User: The target is ribosomal silencing factor RsfS from Clostridiaceae.

Target sequence: MINNTMETVKIIIKAIDEKKGLDIRILDINNVSNIADFFIIAHGKSTRQVKAIADEIEKSLKEKAVLLGHKEGYRDGKWILLDYIDVVVHVFTEDERAFYGVERVWKDAKDICLDNF

Starting nanobody, numbered sequentially along the chain: QVQLVETGGGLVQAGGSLRLSCAASGRGAGNYIMAWFRQAPGTEREFVALIPVNGGARYADSVKGRFVISRDNDKNMAYLQMNSLKSEDTAIYYCGAILLLGPRRVYSPSGVGYWGQGTQVTVSS

Reply: All structures and binding effects here come from computer prediction, not from laboratory measurement.

User: What happens to binding in the Val53Ala/Leu100Phe/Arg104Glu mutant?

Reply: It is predicted to go up, making this the current lead. In the binder's CDR3, Leu100 lay against target Trp79, Tyr100, Val102, Val105 and Trp106. Phe100 moves to target Ile35, while binder Leu101 takes over Trp79 and Val102, so a wider hydrophobic surface may be covered. Glu104 keeps a backbone hydrogen bond to target Glu72 despite their like charges, and Ala53 in CDR2 still touches target Arg104.

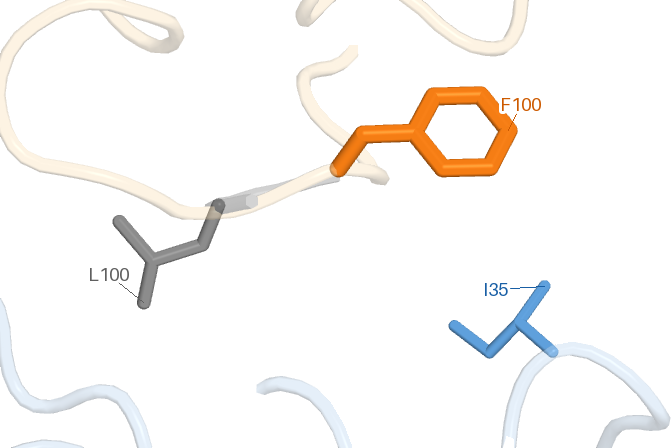
Leu100Phe near target Ile35, with the old binder overlaid on the new pose, the old side chain gray, the new one orange and target residues blue. In every panel, a dashed line is a polar contact in that particular model; the text follows the consensus of the predictions, so the two can differ.

User: Can I make Arg27Val/Leu99Phe/Pro103Leu without losing binding?

Reply: No, predicted binding drops sharply. In the lead, binder Pro103 rests on target Glu72, Gly73 and Trp79, Leu99 meets target Trp106, and Arg27 grazes target Asp108. The mutant cannot be placed reliably on the target, so there are no new contacts to explain the loss.

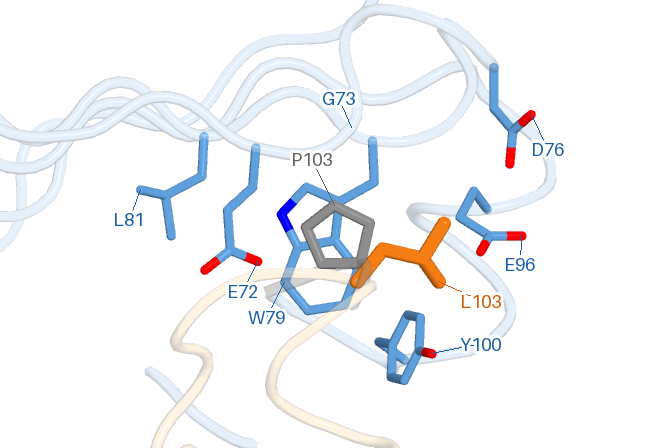
Pro103Leu with target Glu72, Gly73, Trp79 and Leu81.

User: Does Arg58Lys/Leu101Thr/Pro103Val bind more tightly or more loosely than the current lead?

Reply: Far more loosely, by prediction. Lys58 preserves the arginine's contacts, including a salt bridge to target Glu96, but the pose shifts. Val103 leaves target Glu72, Gly73 and Trp79 for Ile35, Val88 and His70, Thr101 moves to target Val32, and binder Glu104 lets go of Glu72. The proline may have helped hold CDR3 in position.

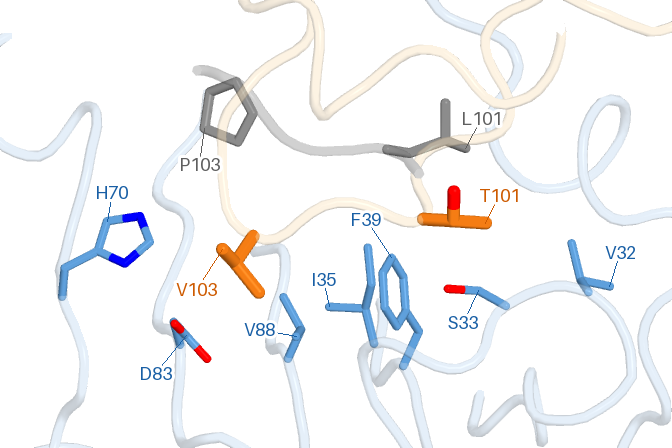
Pro103Val/Leu101Thr near target Val32, Ile35, His70 and Val88, with the old binder overlaid on the new pose.

User: Would Asn31Leu/Leu99Thr/Pro103Ser be a step backward?

Reply: Yes, modelled binding worsens. Leu31 in CDR1 cannot make the asparagine's hydrogen bond to target Arg104, and the smaller Thr99 hardly reaches target Trp106. Ser103 hydrogen-bonds with target Glu72 and Trp79 but gives up Gly73. The new polar contacts apparently fail to offset the losses.

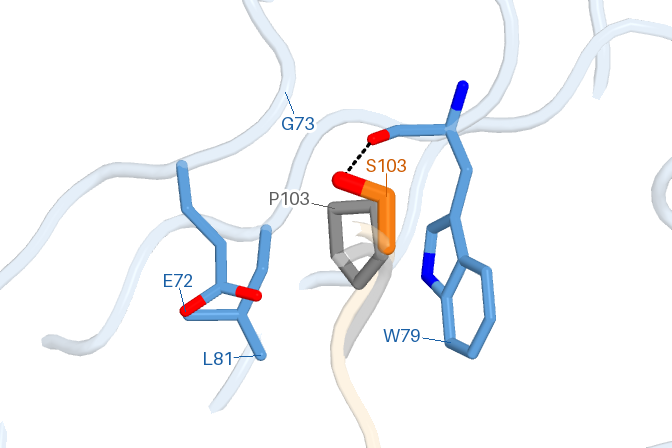
Pro103Ser with target Glu72, Gly73 and Trp79.

User: How would you classify the effect of Leu50Pro/Tyr107Trp on binding?

Reply: Greatly decreased, in the prediction. Trp107 keeps the tyrosine's hydrogen bond to target Tyr100 and adds packing there and on target Phe99. However, binder residues 50 and 52 lose touch with Tyr100, and binder Arg58 loses its hydrogen bond to it. Proline may distort the strand leading into CDR2, or the larger ring may displace its neighbors.

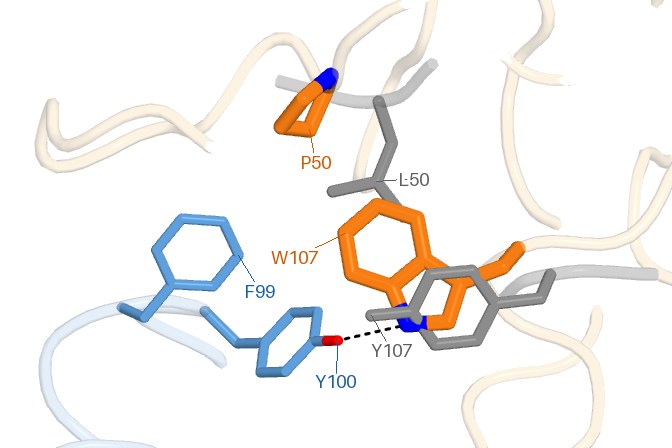
Tyr107Trp/Leu50Pro beside target Phe99 and Tyr100.

User: What does Asn31Gln/Val106Phe do to binding?

Reply: It likely goes down a long way. Gln31 drops the hydrogen bond to target Arg104 and lies against target Val105 and Lys107. Phe106 touches target Trp79 and Tyr100, as the valine did, but binder Phe100 moves onto Trp79 and binder Leu101 comes off it. The extra bulk may force CDR3 to repack.

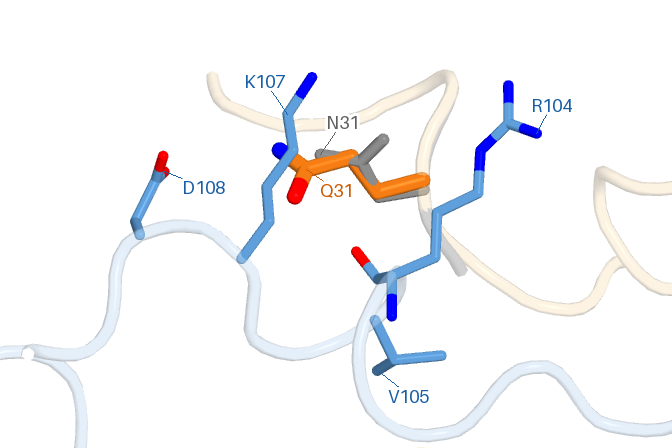
Asn31Gln near target Arg104, Val105 and Lys107.

User: Is binding safe with Gly55Leu/Ala57Ser/Leu101Thr?

Reply: Yes, it should hold steady, and the lead stays. Binder positions 55 and 57 only brush target Phe99, before and after. Thr101 loses target Val105 but keeps Trp79 and Val102, which suggests that this change alone does not explain the earlier shift in pose.

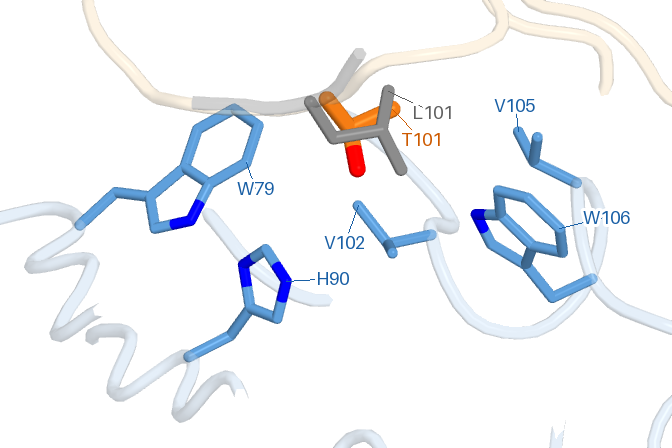
Leu101Thr with target Trp79, Val102 and Val105.

User: Is Leu101Pro/Glu104Asp/Arg105Thr a tighter or looser binder than the current lead?

Reply: Tighter, by prediction, and it becomes the current lead. Pro101 keeps target Trp79 and exchanges Val102 and Val105 for Trp106, while binder Leu99 gains a backbone hydrogen bond to Trp106. Asp104 retains the backbone bond to target Glu72, though Thr105 gives up both a backbone bond and a salt bridge there. Proline may stiffen the loop in a useful shape, but its effect is not isolated.

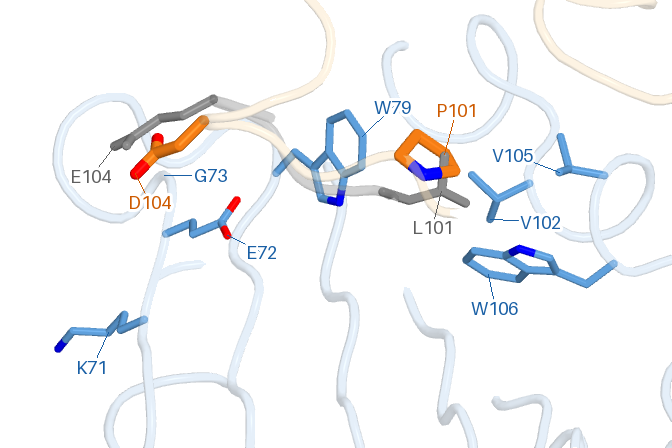
Leu101Pro/Glu104Asp with target Glu72, Trp79 and Trp106.

User: Would Asn31Asp/Gly113Asp set the binder back?

Reply: No, it is a predicted step forward, and both changes join the current lead. Asn31 hydrogen-bonded to target Arg104, whereas Asp31 forms salt bridges with both Arg104 and Lys107. A short acidic side chain suits that basic patch, although this does not show that the charge is needed. Binder position 113 has no stable target contact either way, so any contribution from it is unexplained.

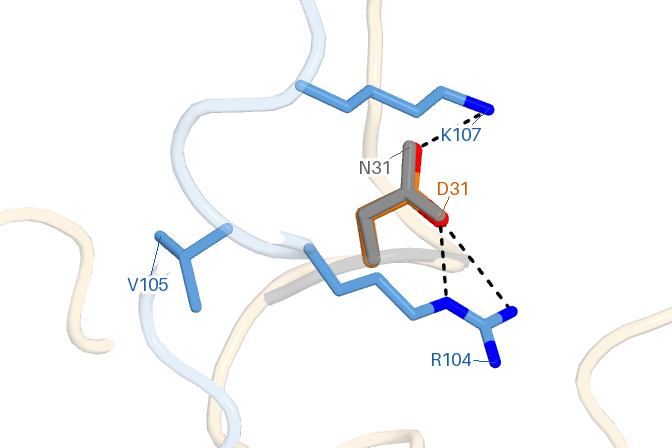
Asn31Asp near target Arg104 and Lys107.

User: Is binding increased, decreased or unchanged with Leu99Arg/Gly102Ser/Pro103Arg?

Reply: Essentially unchanged in the model, so the lead stays. Arg99 adds a salt bridge to target Asp108, Arg103 adds one to target Asp76, and Ser102 hydrogen-bonds to target Glu72. Packing on target Leu81 is lost, as is binder Asp104's bond to target Gly73. Proline at 103 is thus replaceable here, by a residue that still covers Gly73 and Trp79.

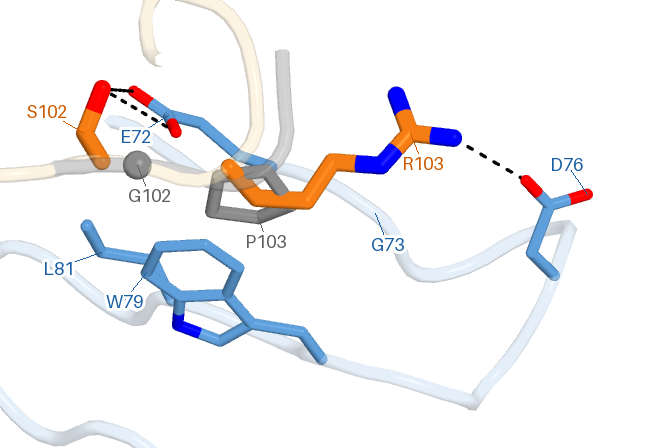
Pro103Arg/Gly102Ser with target Glu72, Gly73, Asp76 and Trp79.

User: What happens to binding with Ala53Leu/Leu99Ile/Asp104Phe?

Reply: It likely goes down. Phe104 removes the like-charge pairing with target Glu72 but also the hydrogen bond to target Gly73. Ile99 keeps its backbone bond. Leu53 still touches target Arg104, while binder Asp31 loses that partner and sits near the acidic target Asp108. The larger residue at 53 may disturb this corner.

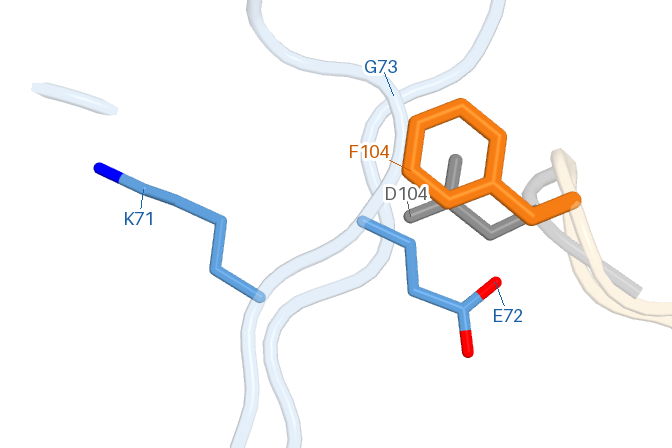
Asp104Phe beside target Glu72 and Gly73.

User: Can I introduce Ala53Thr/Leu99Asp/Phe100Leu and keep the binding?

Reply: Not fully, as binding is expected to drop. Phe100 now covers target Val32, Ser33, Ile35 and Phe39, while leucine reaches only the last two. Thr53 makes only faint contact with target Arg104, and Asp99 retains the backbone bond to target Trp106. Thinner packing is a plausible cause.

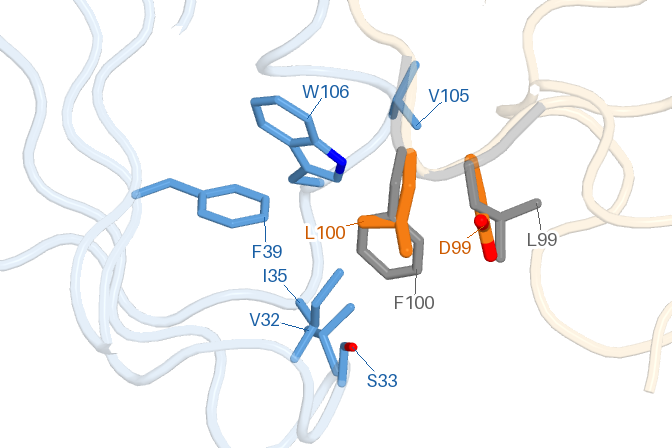
Phe100Leu/Leu99Asp with target Val32, Ser33, Ile35, Phe39 and Trp106.

User: Does Asp31Ser/Leu50Ile tighten or loosen binding?

Reply: Neither, it is predicted to bind about as well, and the lead stays. Ser31 still lies against target Arg104 and Lys107 without the salt bridges, and Ile50 touches target Phe99 more lightly than leucine. Those salt bridges seem dispensable, perhaps because exposed charges are already well solvated.

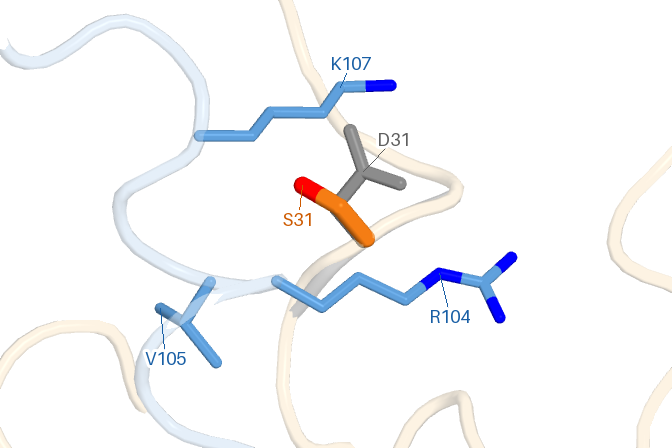
Asp31Ser near target Arg104 and Lys107.

User: Would Asp31Pro/Leu99Met/Gly102Ser be a step backward?

Reply: No, the prediction is more like standing still, with the same lead. Pro31 also keeps contact with target Arg104 and Lys107 without a charge. Met99 preserves the backbone bond to target Trp106 and adds target Val32. Ser102 again bonds to target Glu72 as binder Asp104 releases Gly73, apparently an even trade.

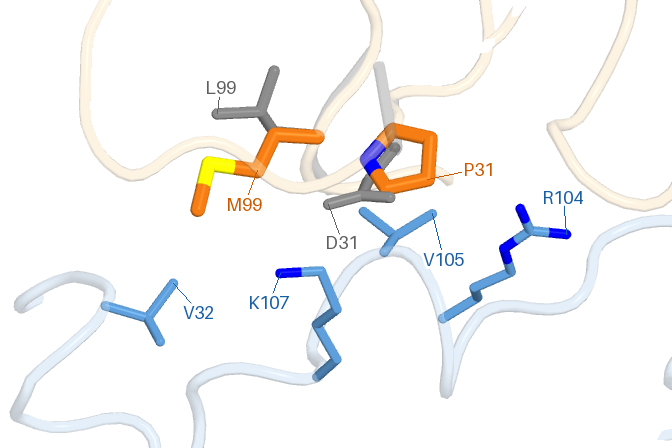
Asp31Pro/Leu99Met with target Val32, Arg104 and Lys107.

User: Classify the effect of Asp31Arg/Ile33Tyr/Tyr107Phe on binding.

Reply: Strongly decreased, as computed. Arg31 abandons the like-charged target Arg104 and pairs with target Asp108. Phe107 lacks the hydroxyl that bonded to target Tyr100, and binder Leu50 loses target Phe99. Tyr33 adds packing and a hydrogen bond at target Tyr100, evidently without compensating. Any of the three changes could contribute.

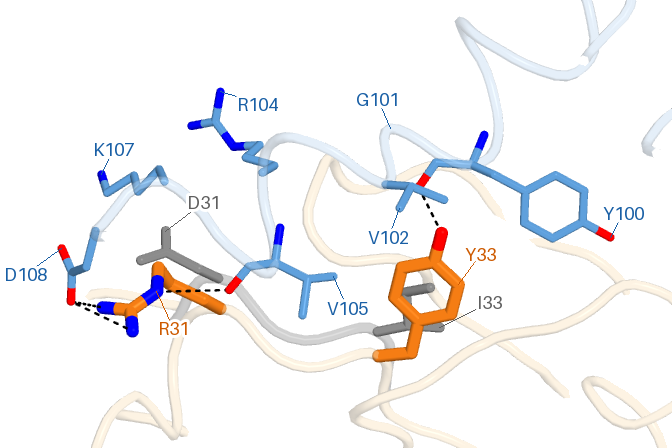
Asp31Arg/Ile33Tyr with target Tyr100, Arg104, Val105, Lys107 and Asp108.

User: Where does binding go with Arg27Val/Leu50Ile/Gly102Leu?

Reply: It likely falls steeply. Leu102 presses on target Leu81, which glycine only skimmed, and Val27 loses the arginine's light touch on target Asp108. Binder Asp31 also parts from target Arg104. Ile50 still meets target Phe99 and was tolerated earlier, so suspicion falls on bulk at 102 or the loss of Arg27.

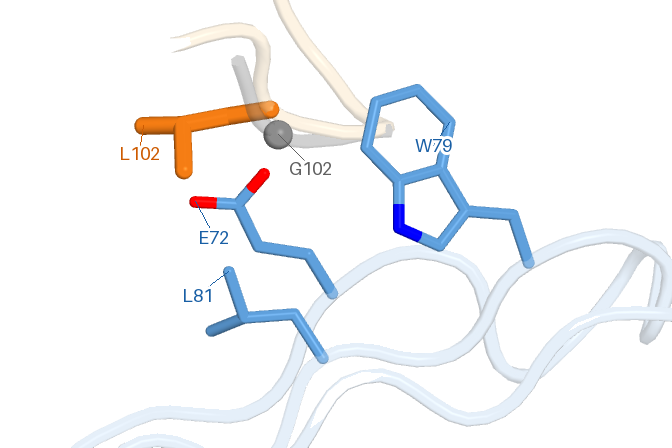
Gly102Leu with target Glu72, Trp79 and Leu81.

User: Could I use Pro52Tyr/Leu99Trp without giving up binding?

Reply: No, a large drop is predicted, and no dependable pose emerges. In the lead, binder Pro52 nestles against target Phe99 and Tyr100, and Leu99 bonds through its backbone to target Trp106. Large rings may not fit at these sites, but no new contacts are available to confirm that.

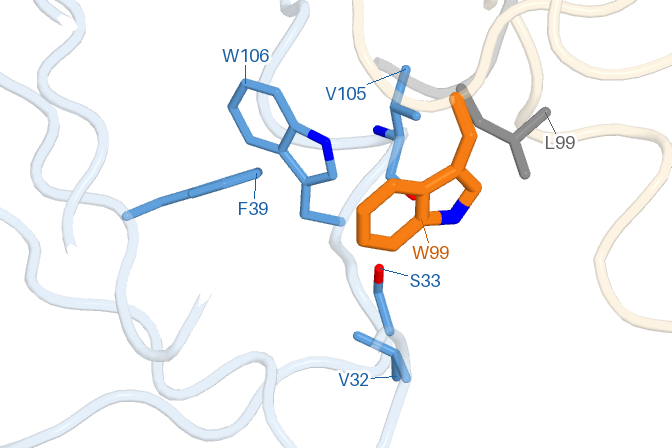
Leu99Trp near target Val32, Phe39 and Trp106.

User: Does Arg27Met/Ala57Ile/Thr105Arg bind more tightly or more loosely?

Reply: Much more loosely in the model. Arg105 restores the salt bridge and backbone bond to target Glu72, and Ile57 stays marginal at target Phe99. Met27 has no stable contact, and binder Asp31 loses its packing on target Arg104 and Lys107 and its salt bridge to Arg104. Binder Arg27 may help position CDR1, though it is never changed alone.

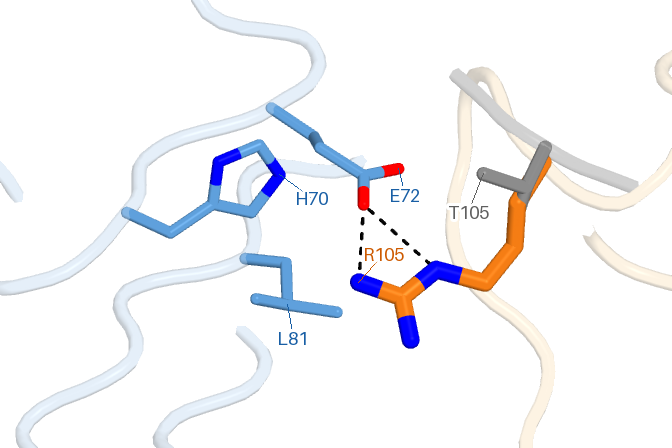
Thr105Arg with target His70, Glu72 and Leu81.

User: Which design is best overall?

Reply: The current lead, which carries Asn31Asp/Val53Ala/Leu100Phe/Leu101Pro/Arg104Asp/Arg105Thr/Gly113Asp. It is predicted to bind far better than the starting nanobody, with a confidently modelled interface.

Final sequence: QVQLVETGGGLVQAGGSLRLSCAASGRGAGDYIMAWFRQAPGTEREFVALIPANGGARYADSVKGRFVISRDNDKNMAYLQMNSLKSEDTAIYYCGAILFPGPDTVYSPSGVDYWGQGTQVTVSS

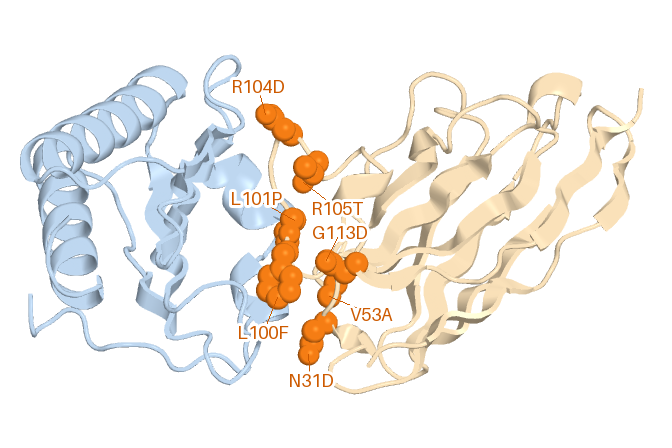
The whole final complex, with the target pale blue, the binder pale orange and side chains that differ from the start as orange spheres.

User: What does this target want from a binder?

Reply: The predictions favor a snug fit around target Phe99 and Tyr100, supplied by binder Leu50 (or isoleucine), Pro52 and Val106, with hydrogen bonds from Tyr107 and Arg58. Arg58 also pairs with target Glu96.

In CDR3, they favor Phe100 on the patch around target Ile35, Pro101 against target Trp79, glycine or serine at 102, and proline or arginine at 103 over target Gly73 and Trp79. Binder positions 99 and 104 bond through their backbones to target Trp106 and Glu72, and leucine, methionine or arginine serves at 99. Near target Arg104, compact residues do best: aspartate, serine or proline at binder 31 and alanine at 53. Extra salt bridges are no guarantee of better predicted binding.

They argue against large rings at binder 52, 99 and 106, long side chains at 31, leucine at 102, proline at 50, and replacing Arg27 or Tyr107. These warnings all come from combined changes, so each individual one remains an inference.